Mutating a nanobody against para-aminobenzoate synthase component II

The target was para-aminobenzoate synthase component II from Alphaproteobacteria.

Target sequence: MFILIDNYDSFTWNLWHFLSDLGARVEIIRNDAATADDIITRAPQGIIVSPGPGTPDDAGITIDLIRAAKGKIPLLGVCLGHQALAVAFGASIMRVDPPVHGKLSMVKRTYSNAVVTDIFANCPEDFPVTRYHSLVVDEATLPDELTVTARTAAGAIMGLSHCQAELHGVQFHPESIASVAGYRILGNFLKICGHDLPDEDTLAALETQILRLDQRFPDQMHA

Starting nanobody, numbered sequentially: QVQLVESGGGLVQAGGSLRLSCAASGFTEFLNGLAWYRQAPGKEREWVAAIIPIFGSTRYADSVKGRFTISRDNAKNTVYLQMNSLKPEDTAVYYCNVKAIFLDGKLVTYWGQGTQVTVSA

A model of the two together, with the target as the first chain:
């Protein structure tokens, strides 16, 4: 059983659906509907923190939960959740000008021996992702505990992991159809949580279906 | 500007083989997926095979599994369909289908004009 913390995000159901397609049983809890201690006491297999509006300081229990989960429960932060991971360990957030509105970017994995597990395992070295954000982590403030796991070509941080705990973040949206490696990244996180990995045939089916490559009624025939 | 050109169709006896090609040109976008579809006379267009280039993963319709192989030439931006052990039921117009994602995140579908495959008894 997994918990998805909803930061009042318009796309939380997409993230839920991707996780459910991977065989996870997911309960959605809003960031103001429980305490961090309540969530930890439930002892979920893992915690996913959704995107959302505003700053990490405005995201209810999210920062407190990230701190409480360290060394206890694996956690993945998406977009706002990624930023909250950085803030939980002392980093600052800065504005991107102009803000990123639905931009497709190529992301490169960055290797580090300082991370416990690689959430980009079996992903290509470079892969496309969807970005929707006006805020980024200020790299100059990044604490030693957090390691950069992915970047754009321009050097913008797209992934973070804690060096001693299963706390991971991605600035991009793995739940977007344009983020082609989304199922693999989410699946890698579920494996970290002790969930059975989907086999290659299941992953291929999900990836084919989300891209509408195997439709019974192809788009042109229905238009 | 964007073009998909199928080739390799023709007339073949049952048990024979054909190799279809789909050359993709004019794309500036990332190509996220390629597929083959077919349409027999009087029937709806049906999916045959798909490949996701970034992973190299392939999928096949049950009716062609073990007989057809989809592949891609990285250097030529071309997708192939190797069709072996052909049956009269495989007679159809075969269409190349490409899914591309634009910089604004939209998924766009392109179709080729099709190539006729006829399998005689």

All structures and binding effects here were computed and would need confirming by experiment.

Step 1 was Lys99Gly + Leu103Gln in the binder's CDR3. Lys99 lay against target Arg212 and Leu213 and formed a salt bridge with Asp219, while Leu103 paired backbones with target Leu104. After these mutations, predicted binding was far looser. Gly99 only grazed Leu213, and Gln103 found no lasting partner. Removing the lysine's reach and charge was a plausible cause, though neither mutation was tested alone.

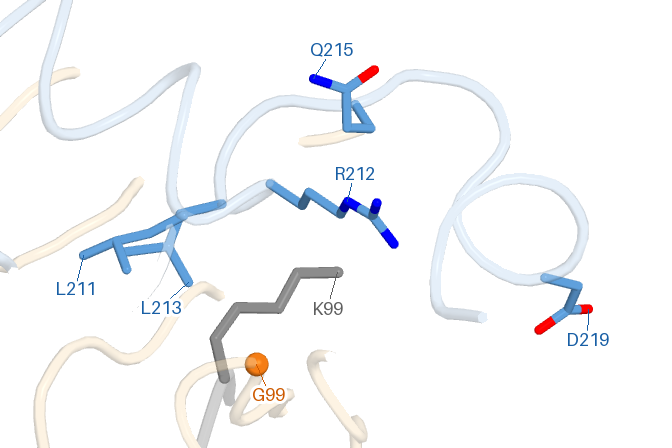
Lys99Gly, with the old side chain gray, the new residue orange, and target residues including Arg212, Leu213 and Asp219 blue. Only one of the repeated predictions is pictured each time, with dashes for its possible hydrogen bonds; the description keeps to bonds found in a majority of the models.

Step 2 tried Ser57Glu + Arg59Ser in CDR2. Ser57 skimmed target Arg184, Ala204 and Glu207; Arg59 covered target Ala204, Ala205 and Thr208 and paired with Asp214. The computed verdict was a large loss. The binder shifted, Ser59 kept just a hydrogen bond to Thr208, and Glu57 bridged to Arg184 but sat near Glu207. Repulsion between the acids and lost packing may have outweighed the new bridge.

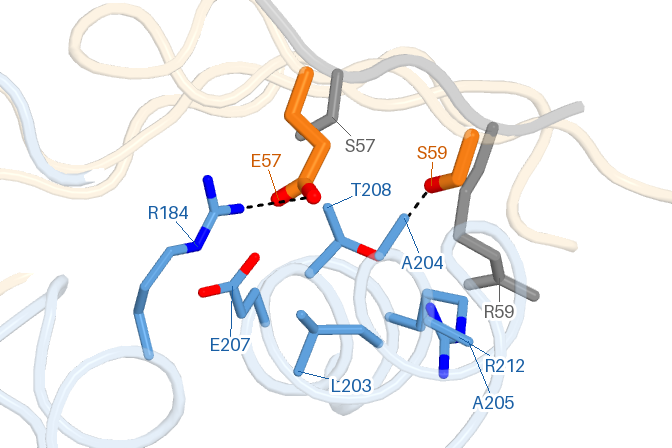
Ser57Glu + Arg59Ser beside target Arg184, Ala204, Glu207 and Thr208.

Step 3 was Phe30Trp + Phe55Asp. Phe30 in CDR1 touched target Pro128, and Phe55 in CDR2 rested among target Pro124, Val180, Ala181, Arg184 and Glu207. Relative to the reference, the best design so far, the predicted interaction was much weaker. No reliable pose emerged, but burying a carboxylate in that largely nonpolar patch would probably be costly.

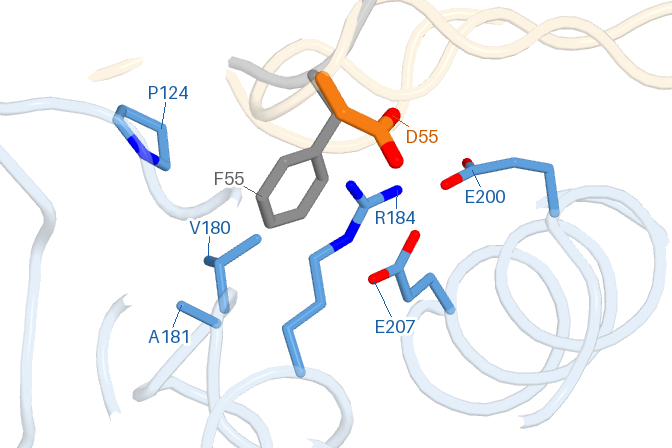
Phe55Asp, overlaid on the reference pose, near target Pro124, Val180 and Arg184.

Step 4 combined Leu34Ile + Ser57Thr. Leu34 in CDR1 brushed target Leu213, and Ser57 was hardly engaged with target Arg184, Ala204 and Glu207. Afterwards the binder was predicted to hold tighter, and it became the reference. Ile34 stayed peripheral, whereas Thr57 hydrogen-bonded to Arg184 and Glu207 and packed against Ala204. Threonine seemed the likelier contributor, since its hydroxyl can serve both charges while its methyl adds packing.

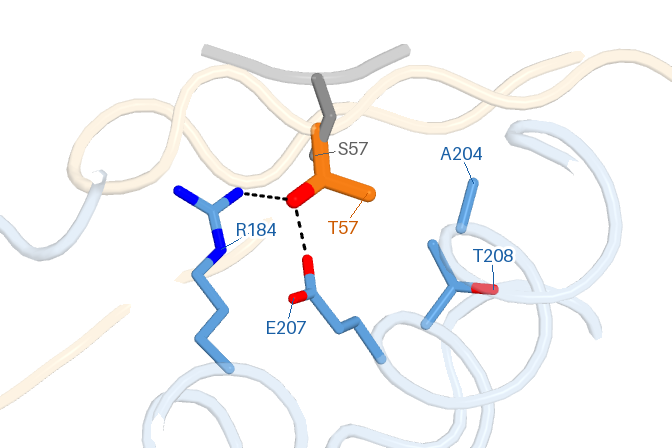
Ser57Thr with target Arg184, Ala204 and Glu207.

Step 5 was Arg59Tyr + Gly105Tyr. Arg59 stretched along the target's Ala204 to Thr208 helical face, and Gly105 in CDR3 just reached target Leu104. The prediction came back as a heavy loss. The binder could not be placed with confidence; either ring might have been hard to accommodate.

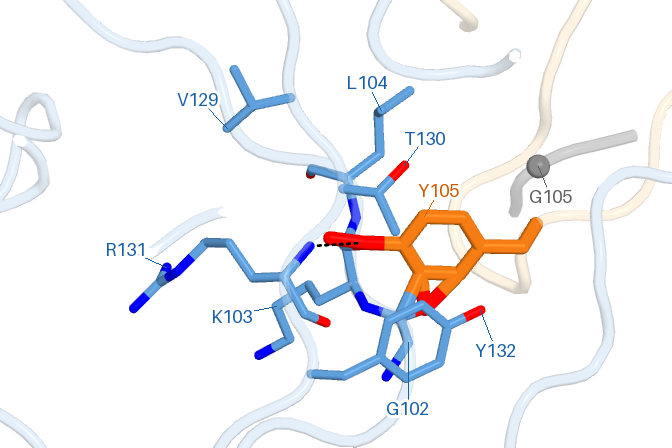
Gly105Tyr near target Gly102, Lys103 and Leu104.

Step 6 tried Gly33Ile + Arg59Tyr, pairing the same tyrosine with a CDR1 position that skirted target Leu211 and Leu213. Against the reference, modelled binding was far weaker, again without a dependable pose. Two such results cast suspicion on Tyr59, but each variant also replaced a glycine that may have needed to stay small.

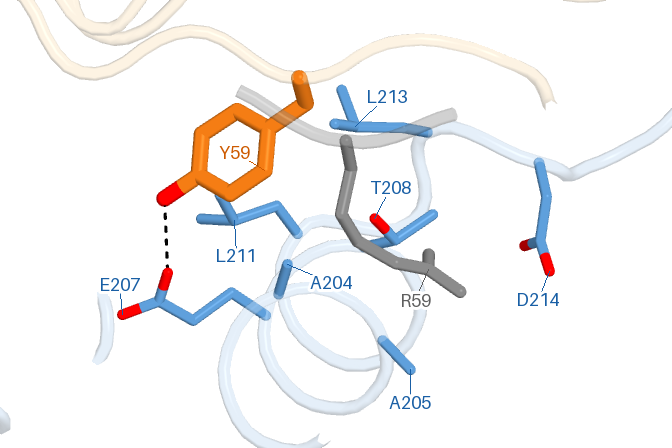
Arg59Tyr beside target Ala204, Thr208 and Asp214.

Step 7 was Phe55Met + Ile101Leu. Phe55 occupied the target patch around Pro124 and Val180, and Ile101 in CDR3 touched target Leu211. With these mutations the binder was expected to bind more tightly, and both were kept. Met55 retained most of the patch, while Leu101 now met target Leu104 and Ala178. Both sites stayed hydrophobic, so better shape matching was a reasonable inference.

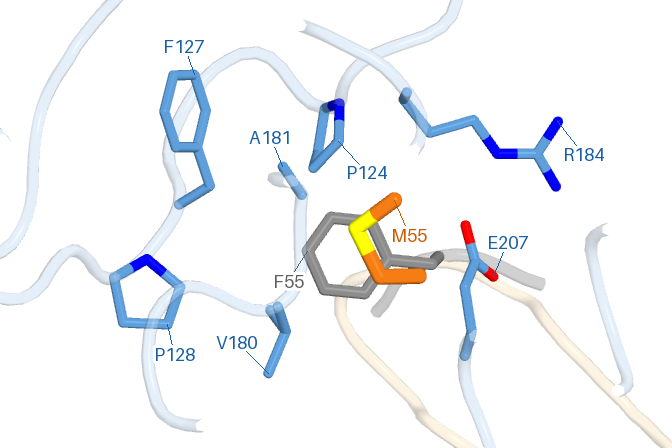
Phe55Met among target Pro124, Val180, Ala181 and Arg184.

Step 8 introduced Ala50Phe + Asp104Leu. Ala50 in CDR2 sat against target Leu213, and the binder's Asp104 lightly touched target Gly102. The verdict was a large predicted loss, with no trustworthy pose. A phenyl ring may not have fitted where a methyl already met the target.

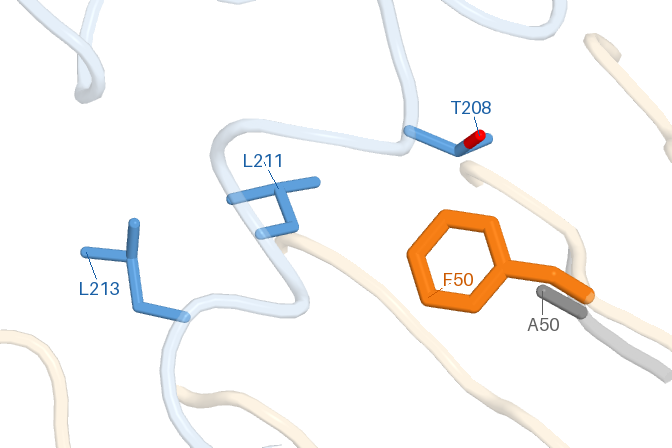
Ala50Phe with target Thr208, Leu211 and Leu213.

Step 9 was Arg59Leu + Leu103Arg. Besides packing along the helix, Arg59 bonded to target Thr208 and Asp214; Leu103 held its backbone bond to target Leu104. Compared with the reference, the computed interaction was stronger, and this design took over. Leu59 kept only target Ala204 and Ala205, and Arg103 scarcely reached Leu104. Elsewhere, binder Phe30, Leu31 and Leu107 picked up target Ser105, Leu211 and Arg212, respectively. Leucine plausibly suited the two alanines, but the local contacts, mostly lost, did not explain the gain.

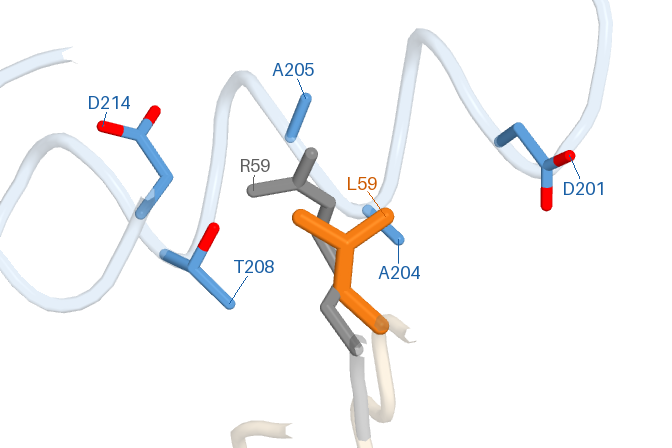
Arg59Leu beside target Ala204, Ala205, Thr208 and Asp214.

Step 10 tried Ile51Phe + Ile54Thr in CDR2. Ile51 was marginal to target Leu213, while Ile54 leaned on target Met106 and Pro128. After the change, predicted binding was much looser and the pose uncertain. Threonine may have weakened a nonpolar contact, or the phenylalanine may have distorted the loop.

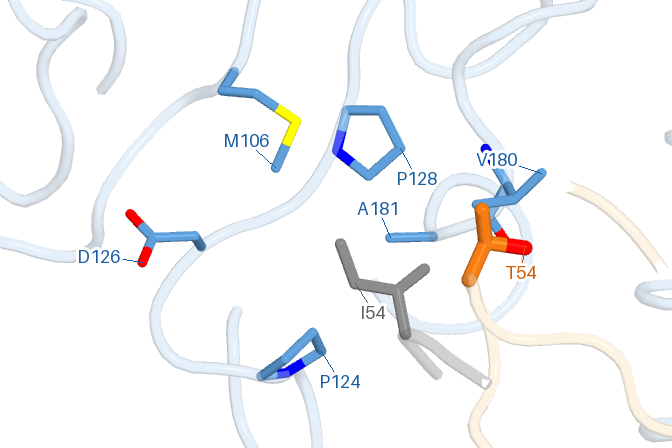
Ile54Thr, overlaid on the reference pose, near target Met106 and Pro128.

Step 11 was Thr57Asn + Arg103Trp. Thr57 linked target Arg184 and Glu207, and Arg103 grazed target Leu104. The calculation returned a large loss. The binder moved, Asn57 kept only the Glu207 bond, and framework Trp47 lost its bond to the backbone of target Leu213. Trp103 restored the backbone pairing with Leu104, which apparently could not compensate.

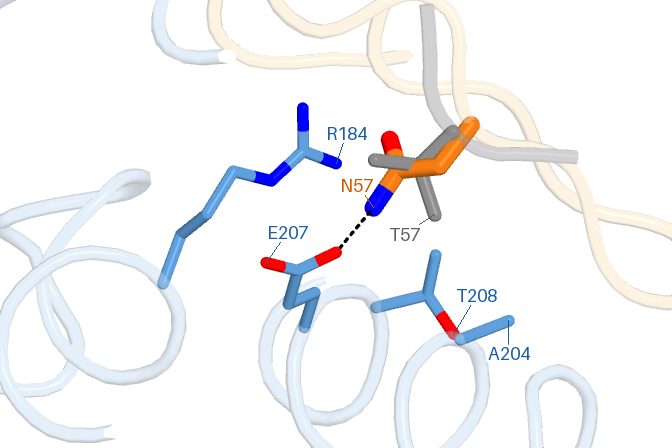
Thr57Asn with target Arg184, Ala204 and Glu207.

Step 12 combined Phe30Tyr + Asn97Arg. Phe30 spread over target Leu104, Ser105, Met106 and Pro128, and Asn97 in CDR3 just reached target Asp219. Relative to the reference, the modelled interaction was far weaker. With no credible pose, the added hydroxyl and the bulky arginine both remained suspects.

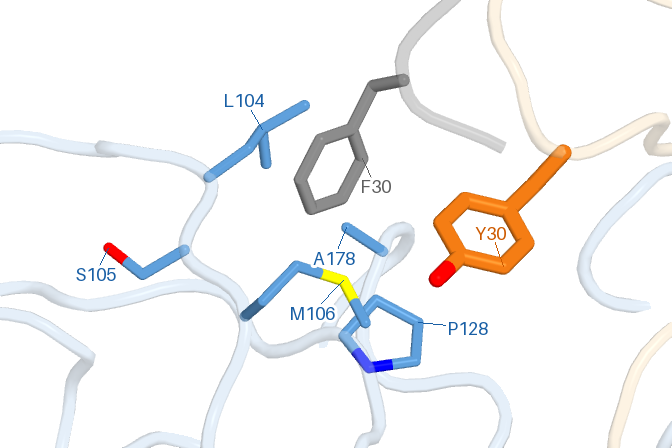
Phe30Tyr, overlaid on the reference pose, near target Leu104, Met106 and Pro128.

Step 13 was Leu59Arg + Lys99Arg. Leu59 covered target Ala204 and Ala205, and Lys99 ran past target Arg212 and Leu213 to Asp219. After these mutations the binder was predicted to bind more loosely. Arg59 recovered its bonds to target Thr208 and Asp214; Arg99 bonded to the backbone of target Leu211 and Arg212 but gave up Asp219. The extra polar contacts perhaps failed to repay that lost bridge and the cost of shedding water.

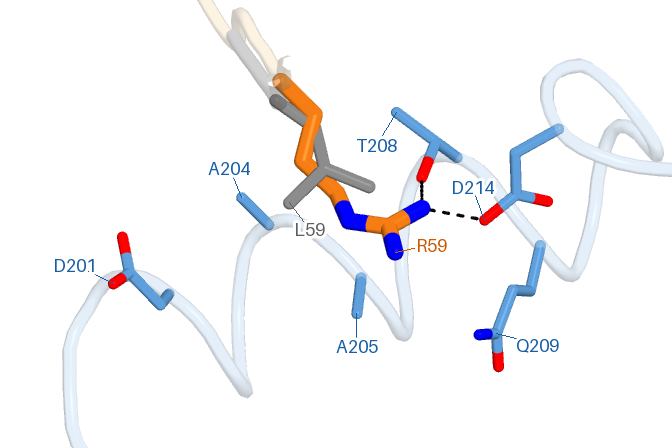
Leu59Arg beside target Ala204, Ala205, Thr208 and Asp214.

Step 14 tried Leu59Trp + Leu107Ile. Leu59 sat on the same alanines, and Leu107 in CDR3 on target Leu211 and Arg212. The computed verdict was a large loss. Trp59 extended to target Asp201 and Thr208, Ile107 switched to target Ile177, and binder Phe30 let go of target Leu104 and Ser105. Broader coverage of the helix may have come at the other loops' expense.

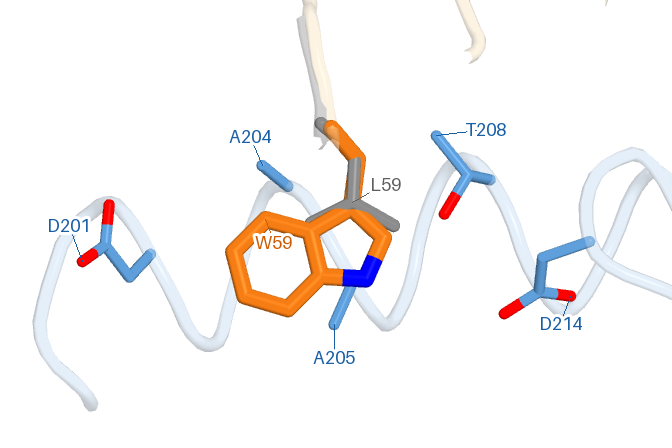
Leu59Trp with target Asp201, Ala204, Ala205 and Thr208.

Step 15 was Phe30Val + Lys99Arg. Phe30 covered the target's Leu104 to Met106 strand and Pro128, and Lys99 paired with target Asp219. Against the reference, predicted binding was weaker. Val30 reached only Pro128, and Arg99 again traded the salt bridge for bonding to the target backbone. Either sacrifice could have been responsible.

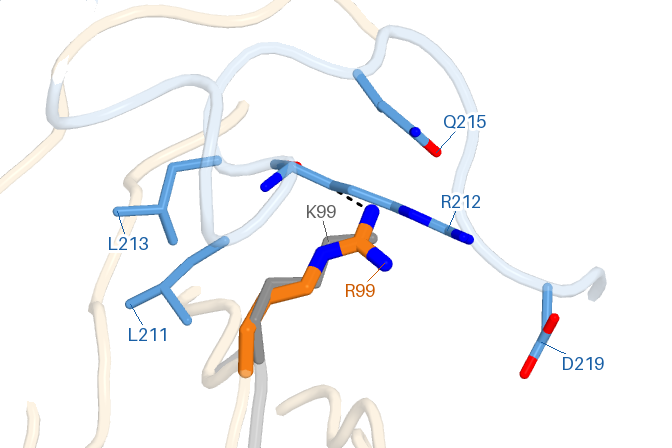
Lys99Arg near target Arg212, Leu213 and Asp219.

Step 16 introduced Phe30Met + Ile54Lys, at two positions that shared target Met106 and Pro128. Afterwards the binder was expected to bind far more loosely. Met30 made no stable contact, and Lys54 turned to a salt bridge with target Asp126. That bridge was probably poor compensation for uncovering the hydrophobic strand surface.

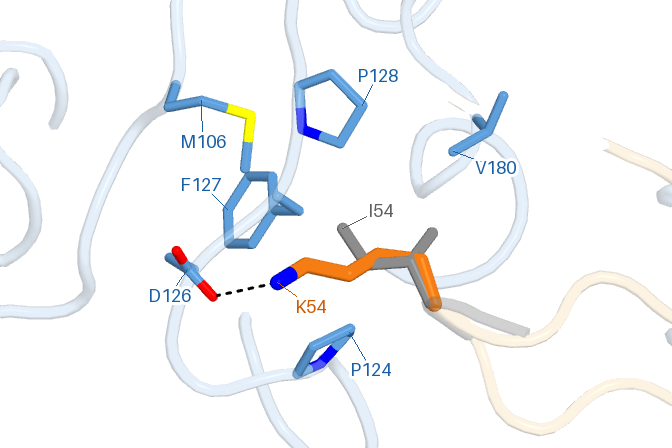
Ile54Lys with target Met106, Asp126 and Pro128.

The best design was the one from step 9, carrying Leu34Ile + Phe55Met + Ser57Thr + Arg59Leu + Ile101Leu + Leu103Arg. It was predicted to bind far better than the start, with a confidently modelled interface.

Final sequence: QVQLVESGGGLVQAGGSLRLSCAASGFTEFLNGIAWYRQAPGKEREWVAAIIPIMGTTLYADSVKGRFTISRDNAKNTVYLQMNSLKPEDTAVYYCNVKALFRDGKLVTYWGQGTQVTVSA

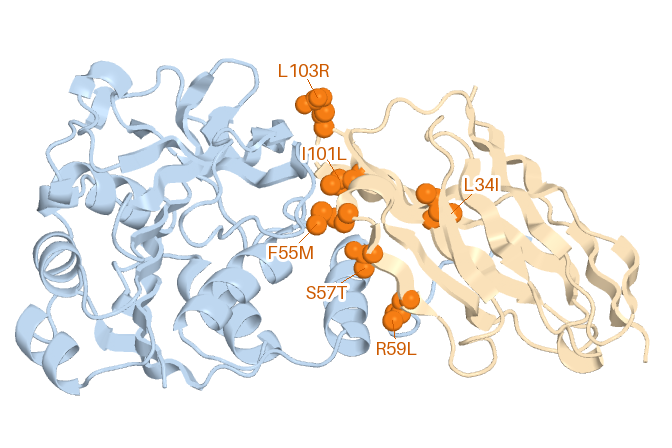
The final complex, with the target pale blue, the binder pale orange and the mutated side chains as orange spheres.

The predictions favored moderately sized hydrophobic side chains across much of the interface: binder Phe30 and Ile54 over target Met106 and Pro128, Met55 in the target's Pro124 and Val180 patch, Leu59 on target Ala204 and Ala205, Leu101 on target Leu104 and Ala178, and Leu107 on target Leu211 and Arg212. The preferred polar anchors were a neutral Thr57 between target Arg184 and Glu207, and Lys99 reaching target Asp219, alongside the unmutated Trp47 bonding to the backbone of target Leu213.

Since mutations came in pairs, individual assignments remained tentative. On that evidence, the predictions argued against polar or charged residues at binder positions 54 and 55, aromatic rings at 59, added bulk at 33, 50 and 105, and replacing Phe30 or Lys99. They did not favor new salt bridges bought at the price of established packing.